# Nanobody substitutions at the interface with an antirestriction protein

The target is an antirestriction protein, with this sequence: MRTTTTTPAVYVGTYHKYNCGSIFGKWFDLTEFDGREDFYEACQALHADEWDAEFMFQDQEGIPSQFVSESSIDWDFIAAYKRAEEEGREAAFIAWAEYTGECDYDAFDDAYRGEAESEEDYAREMAEDNGLLNEVPEPLRSYFDFEAWARDLFSSGYVFHDGHVFSN

The starting nanobody, numbered sequentially and not by an antibody scheme, is: QVQLVESGGGLVQAGGSLRLSCAASGSIGSILGMGWYRQAPGKQRELVATIDYQGITNYADSVKGRFTISRDNAKNTVYLQMNSLKPEDTAVYYCRHLLLKDDLVKPYWGQGTQVTVSS

Backbone model:
């Protein structure tokens, strides 16, 4: 049994073995394969004692439940995850995919705004980085209502999910 | 560390033959399967032939009857005998071994060997 959870992976058994009381299988890191065909060839090699094995994905890690089932894997999700991983954004991509149910990397890239500890922290950092308060006299800047600003921002199209900020 | 080294590629005229070899070395562990893949310029890598630990073979339709995969388990080596070669067989040929390491199935790839079939 695998206990680490950093990459998309599944435990591959067969329905035949399961129905016979066997949980024989192994973990496969889905990102190590070029796609569905390459992965299924490897599954068949593991279960070579079965001529026409029906694979059963008996456990999963690192992949939201809408992209994997007992008998299927969304390979578009895996491809997009690999793109996100190249840029160190896999955690943000998973957060986005989980709440949207989508896996189009370009849509994720267009929506992603960055990490934050809270909605207000993001709103404050955004204001500071973009010079939002430059037109406000310095003695008055401490009276700026960042809580209200954040509330407005996140009610008008911004989303905070799992430490990540997105907008459409 | 696992290394895969292909050999046997080259330039050959249509109708000719070549024999590819791929030897695995290092901390190999259990070999679940071995195979040959190829990639022509501008195309995606495609499966050519595989042989699993029980000796069951699988071939792409385009090479059935012309190519034969075999193995030597004592040398951790897989071979591809290529007969009746055609210009469309021109590609870089990669070997791949499926190994069981630390209870995880992992693919390992060679660096590739060029096969060029002239008309």
């Amino acid at each position: 049994m695998r206990t680490t959870t950093t990459t998309p992976a599944v435990y591959v058994g067969t329905y035949h073995k399961y129905n016979c009381g066997s949980i024989f299988g192994k973990w496969f890191d889905l990102t190590e394969f070029d796609g569905r065909e390459d992965f299924y060839e490897a599954c068949q090699a593991l279960h070579a004692d079965e001529w026409d094995a029906e694979f059963m994905f008996q456990d999963q890690e690192g992949i939201p439940s809408q992209f994997v089932s007992e008998s299927s894997i969304d390979w578009d999700f895996i491809a997009a995850y690999k793109r996100a991983e190249e840029e160190g954004r896999e955690a943000a991509f998973i957060a986005w995919a989980e709440y949207t149910g989508e896996c189009d990397y370009d849509a994720f890239d267009d929506a992603y705004r960055g990490e934050a500890e809270s909605e207000e922290d993001y709103a404050r950092e955004m204001a500071e980085d973009n010079g939002l308060l430059n037109e406000v006299p310095e003695p008055l800047r401490s009276y700026f209502d960042f809580e209200a600003w954040a509330r407005d921002l996140f009610s008008s199209g911004y989303v905070f999910h799992d430490g990540h900020v997105f907008s459409n | 560390q696992v290394q895969l080294v292909e050999s046997g590629g080259g330039l050959v005229q249509a109708g000719g033959s070549l024999r590819l070899s791929c030897a695995a070395s290092g901390s190999i562990g259990s070999i679940l399967g071995m195979g040959w893949y190829r990639q022509a310029p501008g195309k995606q890598r495609e499966l050519v032939a595989t042989i699993d630990y029980q000796g069951i073979t699988n071939y792409a339709d385009s090479v059935k009857g012309r190519f034969t995969i075999s193995r030597d388990n004592a040398k951790n080596t897989v071979y591809l005998q290529m007969n009746s070669l055609k210009p469309e067989d021109t590609a870089v040929y990669y070997c791949r071994h499926l190994l069981l390491k630390d209870d995880l199935v992992k693919p390992y790839w060679g660096q590739g060997t060029q096969v060029t079939v002239s008309s």

All structures here are predicted, and the binding outcomes are computed from them, not measured.

## CDR3 along the target's strand and the Glu32–Phe33 patch

Asp103Gln, in CDR3 of the nanobody, is strongly disfavored by the calculation. In the parent, here the starting design, Asp103 forms a salt bridge with Lys26 on a strand of the target. Glutamine is longer and uncharged, and the variant has no reliable pose. Whether charge, size or loop conformation is responsible cannot be told from this substitution, which is not retained.

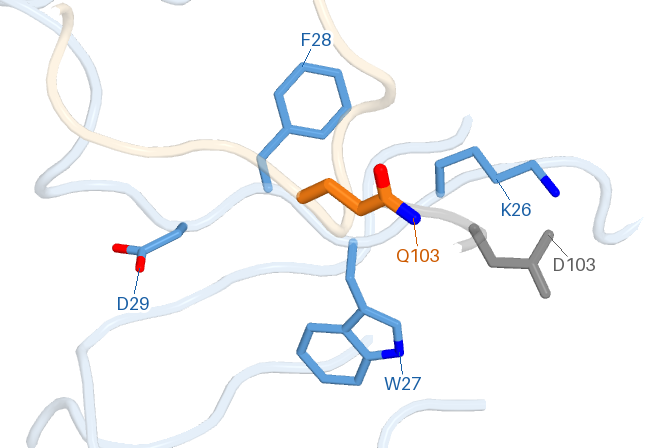
Asp103Gln laid onto the parent's pose near target Lys26, Trp27 and Phe28, with the old side chain gray, the new one orange and the target's residues blue. Here and below, any dashes link polar atoms that lie close in one sampled model; a bond that most other predictions lack is treated as absent in the text.

With Val105Trp, also in CDR3, predicted affinity decreases sharply. The parent's valine lies against target Lys26 and Phe28 while its backbone hydrogen bonds to that of Trp27. The tryptophan variant cannot be placed with confidence. Valine is compact and suits an extended backbone, so a large indole plausibly crowds this close pairing. Valine stays.

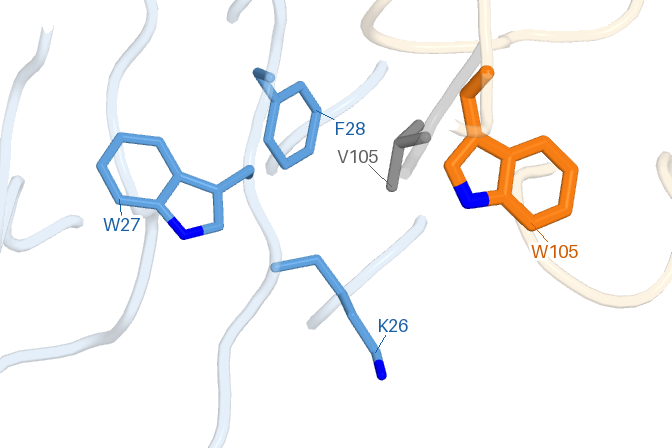
Val105Trp superposed on the parent's pose, with target Lys26, Trp27 and Phe28.

Pro107Thr is predicted to bind far worse. Pro107, near the end of CDR3, rests on target Glu32 and Phe33, where a helix gives way to a loop. No dependable complex emerges with threonine, which may lack both the nonpolar surface and the backbone restraint of the proline ring. The parent is unchanged.

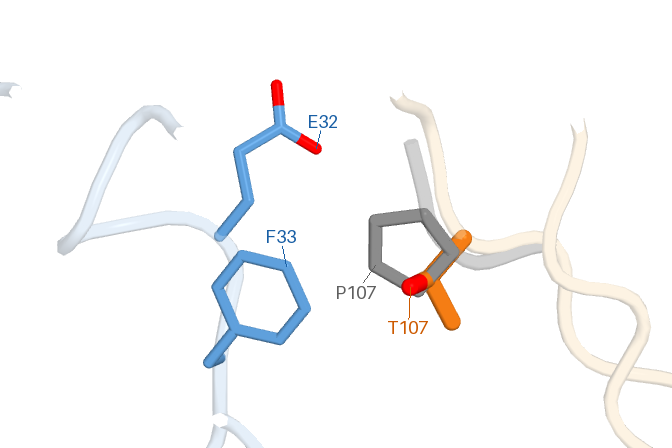
Pro107Thr placed on the parent's pose beside target Glu32 and Phe33.

Computed binding also goes down steeply with Pro107Leu. Leucine preserves the packing on target Phe33 and replaces proline's packing on Glu32 with a backbone hydrogen bond, while binder Lys106 gains a salt bridge to that glutamate. These contacts do not account for the loss, which suggests that proline offers something beyond hydrophobicity, perhaps its rigidity. This variant is set aside too.

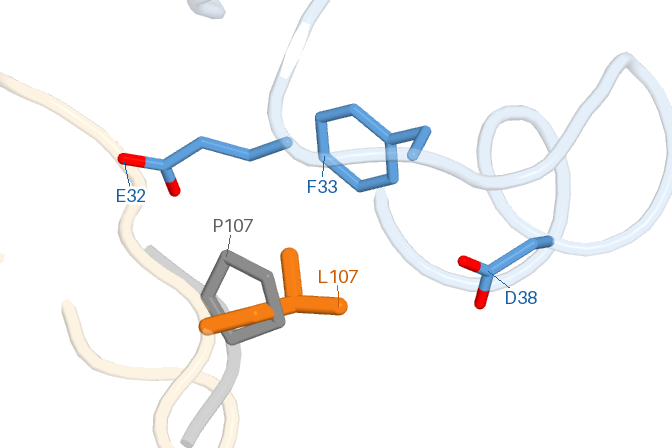
Pro107Leu with target Glu32, Phe33 and Asp38.

## The helical face and its neighboring strand and loop

Arg96Asn, at the base of CDR3, is predicted to destabilize the complex severely. Arg96 forms a salt bridge with Asp38 on a target helix, and the asparagine variant yields no trustworthy pose. A short, neutral amide probably supplies neither the reach nor the charge that suits this acidic surface. Arginine is kept.

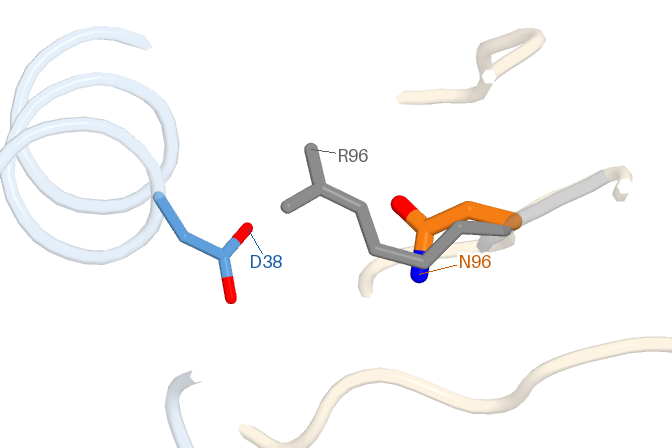
Arg96Asn overlaid on the parent's pose near target Asp38.

In CDR2, Asp52Leu is heavily disfavored by the calculation. The parent's aspartate sits against Ala48, in the target loop that follows the helix. Leucine might seem a natural partner for alanine, yet its variant has no well-defined binding mode. The packing contact does not explain this, although the smaller, polar aspartate may help to shape CDR2. The substitution is dropped.

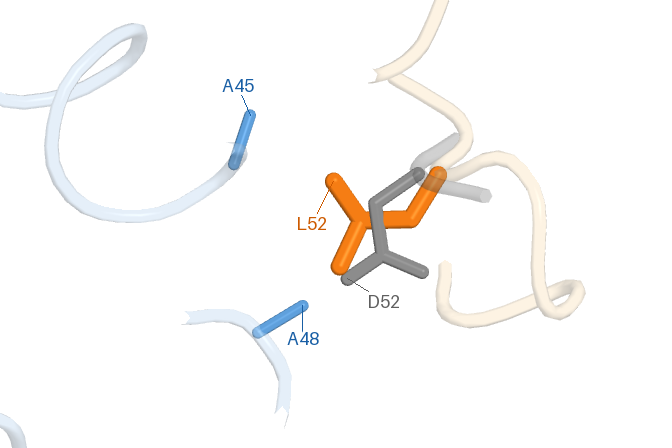
Asp52Leu laid onto the parent's pose with target Ala45 and Ala48.

Predicted affinity falls a long way with Leu32Thr in CDR1. Binder Leu32 meets Leu46 of the target helix in a hydrophobic contact, whereas the threonine variant is not confidently docked. Threonine is shorter and more polar, and probably covers the target leucine poorly. The parent stands.

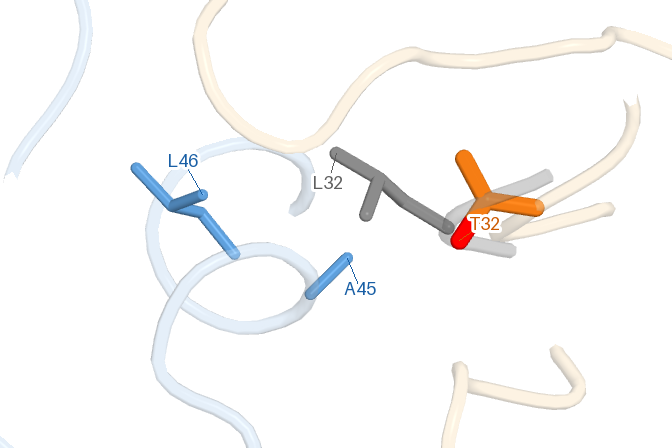
Leu32Thr superposed on the parent's pose beside target Ala45 and Leu46.

Val105Tyr is predicted to bind much worse than the parent. As with tryptophan, no reliable pose replaces valine's packing on target Lys26 and Phe28 and its backbone bond to Trp27. The two aromatic substitutions together suggest that there is little spare room against the strand, and valine again remains.

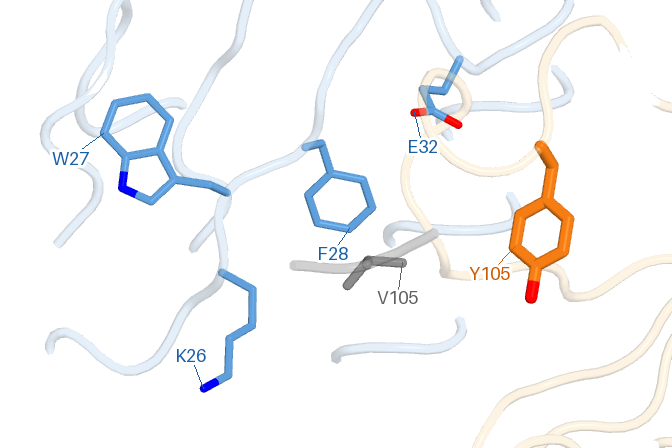
Val105Tyr placed on the parent's pose with target Lys26, Trp27, Phe28 and Glu32.

With Ile56Asn, in CDR2, computed binding goes up. The isoleucine makes no consistent contact with the target, and the asparagine only grazes Ala48, but binder Asp52 now also packs against target Ala45. The benefit may therefore be indirect, with a polar residue at the rim letting CDR2 settle closer to the end of the helix. This variant becomes the parent.

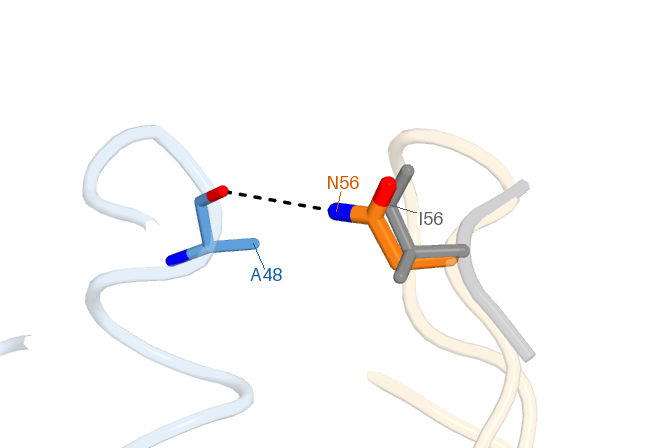
Ile56Asn beside target Ala48.

## The CDR3 loop from Leu100 to Pro107

Pro107Asn is predicted to bind worse than the new parent. Like proline, asparagine lies against target Glu32 and Phe33, and it adds hydrogen bonding to Glu32. Further away, binder Tyr37 gains a hydrogen bond to target Glu41, while binder Thr50 and Asn58 lose theirs to the same residue. The nanobody appears to shift on the helix, consistent with a role for proline in setting the geometry of the interface. Proline is retained.

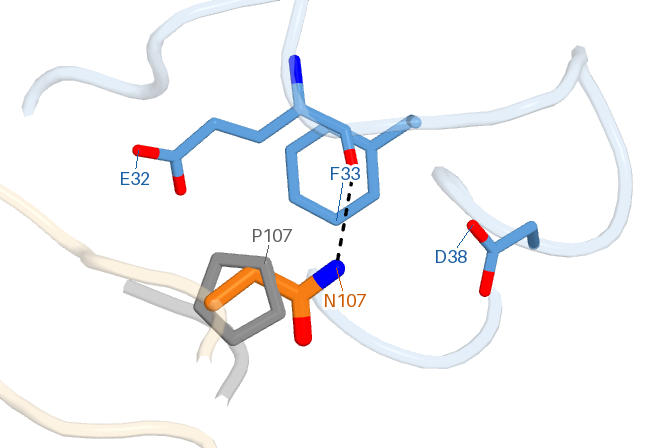
Pro107Asn with target Glu32, Phe33 and Asp38.

The calculation strongly disfavors Asp102Tyr. Binder Asp102 has no persistent contact with the target, yet the tyrosine variant lacks a credible pose, so no lost contact explains the result. The aspartate may support the turn of CDR3, or the aromatic ring may be too large for its surroundings. The substitution is not carried forward.

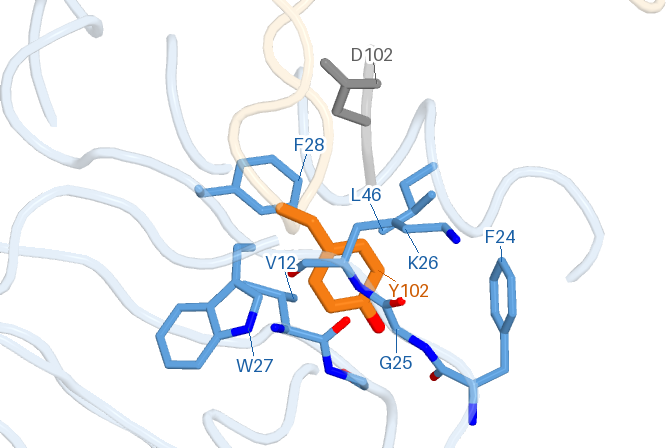
Asp102Tyr overlaid on the parent's pose, with target residues including Phe24, Lys26, Trp27, Phe28 and Leu46.

Leu100His brings a large decrease in predicted affinity. In the parent, Leu100 packs against target Lys26, presumably along the hydrocarbon part of its side chain. With histidine, the position of the nanobody becomes uncertain. A flat, polar imidazole is probably a poor match for a surface that accommodates an aliphatic group, and leucine stays.

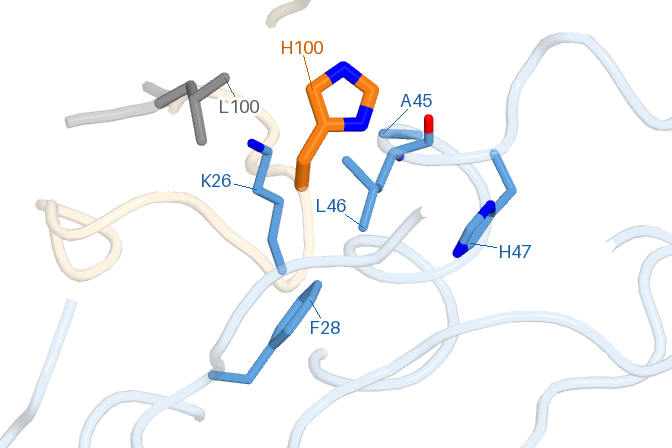
Leu100His laid onto the parent's pose near target Lys26, Phe28 and Leu46.

Asp103Ser is predicted to destabilize the complex greatly. In the current parent, Asp103 both packs against target Lys26 and forms a salt bridge with it, and its backbone hydrogen bonds to that of Trp27. The serine variant gives no reliable pose. Since serine is small, bulk alone cannot explain the results with both serine and glutamine. The parent is kept.

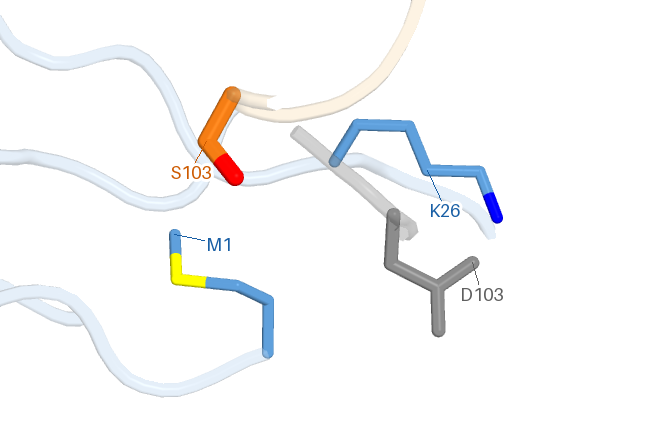
Asp103Ser superposed on the parent's pose with target Met1 and Lys26.

## CDR1 and CDR3 at Leu46, the strand and Glu32

Computed binding drops markedly with Leu32Tyr. The CDR1 leucine packs on target Leu46, but no convincing arrangement is found for tyrosine. Taken with threonine, this suggests that the site prefers a medium-sized aliphatic side chain to either a smaller polar one or a larger aromatic one. The variant is discarded.

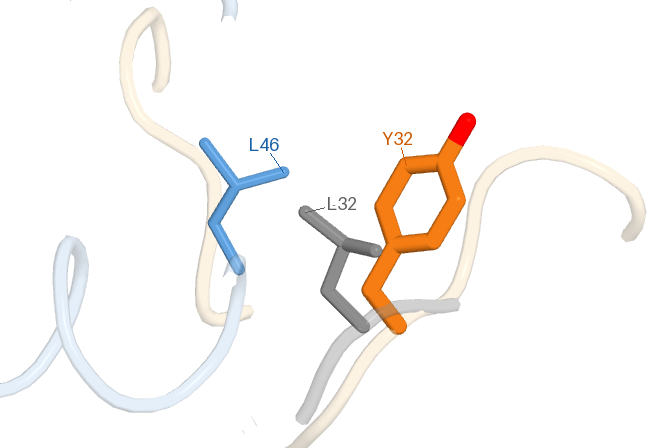
Leu32Tyr placed on the parent's pose beside target Leu46.

Asp103Gly leaves predicted affinity essentially unchanged. Glycine gives up the packing and the salt bridge with target Lys26 but keeps the backbone hydrogen bond to Trp27, and binder Lys106 now packs against target Glu32. The salt bridge is thus dispensable in this context. One inference that fits every substitution here is that backbone conformation matters most, since aspartate and glycine can both suit tight turns that glutamine and serine may support less well. With no clear gain, the parent keeps Asp103.

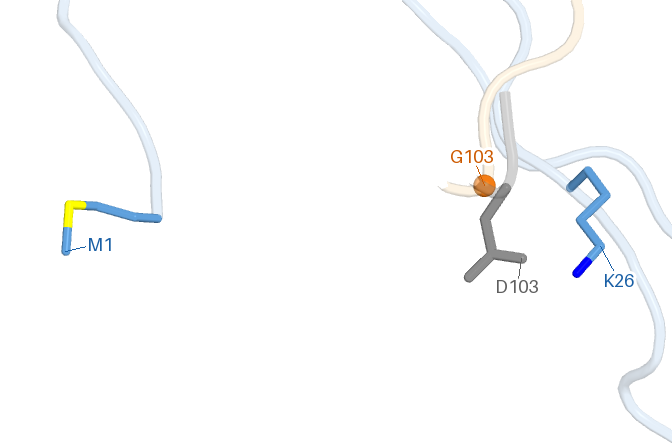
Asp103Gly with target Met1 and Lys26.

Lys106Ser, in CDR3, is favored by the calculation. The parent's lysine only brushes target Glu32, and serine makes no lasting contact with the target, so new contacts do not explain the improvement. Removing a long, flexible side chain that is scarcely engaged may help its neighbors, binder Val105 and Pro107, to sit well. The substitution is carried forward.

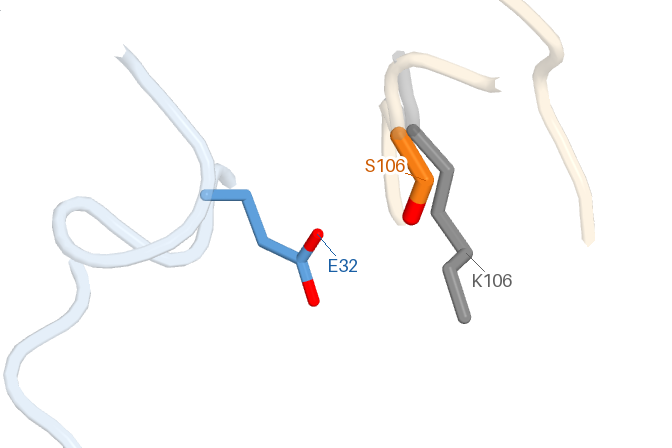
Lys106Ser near target Glu32.

## The interface as a whole

The best design combines Ile56Asn and Lys106Ser. It is predicted to bind far better than the starting nanobody, and its interface is modelled with confidence.

Its sequence is: QVQLVESGGGLVQAGGSLRLSCAASGSIGSILGMGWYRQAPGKQRELVATIDYQGNTNYADSVKGRFTISRDNAKNTVYLQMNSLKPEDTAVYYCRHLLLKDDLVSPYWGQGTQVTVSS

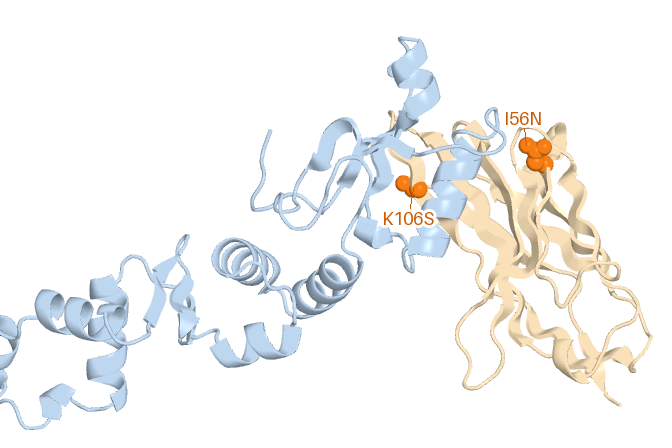
The whole final complex, with the target pale blue, the binder pale orange and the substituted side chains Asn56 and Ser106 as orange spheres.

Along the target's strand, the predictions favor a CDR3 that pairs with the backbone of Trp27 through binder positions 103 and 105. They favor compact valine at 105, leucine at 100 against target Lys26, and aspartate or glycine at 103. Binder Leu104, never varied, packs on target Trp27 and Phe28. Against target Glu32 and Phe33, proline at 107 is preferred to every replacement tried, even those that add polar contacts.

On the helical face, the predictions favor a long, positive side chain at binder position 96 for target Asp38, aliphatic leucine at 32 for target Leu46, and aspartate at 52 beside target Ala45 and Ala48. Other modelled contacts were not tested by substitution: binder Arg45 pairs with target Asp34, Leu47 and Thr50 meet target Glu41, Leu98 covers target Ala42, and Tyr53 and Gln54 lie against target Ala48.

The calculations argue against aromatic replacements at binder positions 32, 100, 102 and 105, and against assuming that a residue without contacts, such as Asp102, is free to change. What they favor is a preserved core with small, polar, uncharged side chains at the peripheral positions 56 and 106.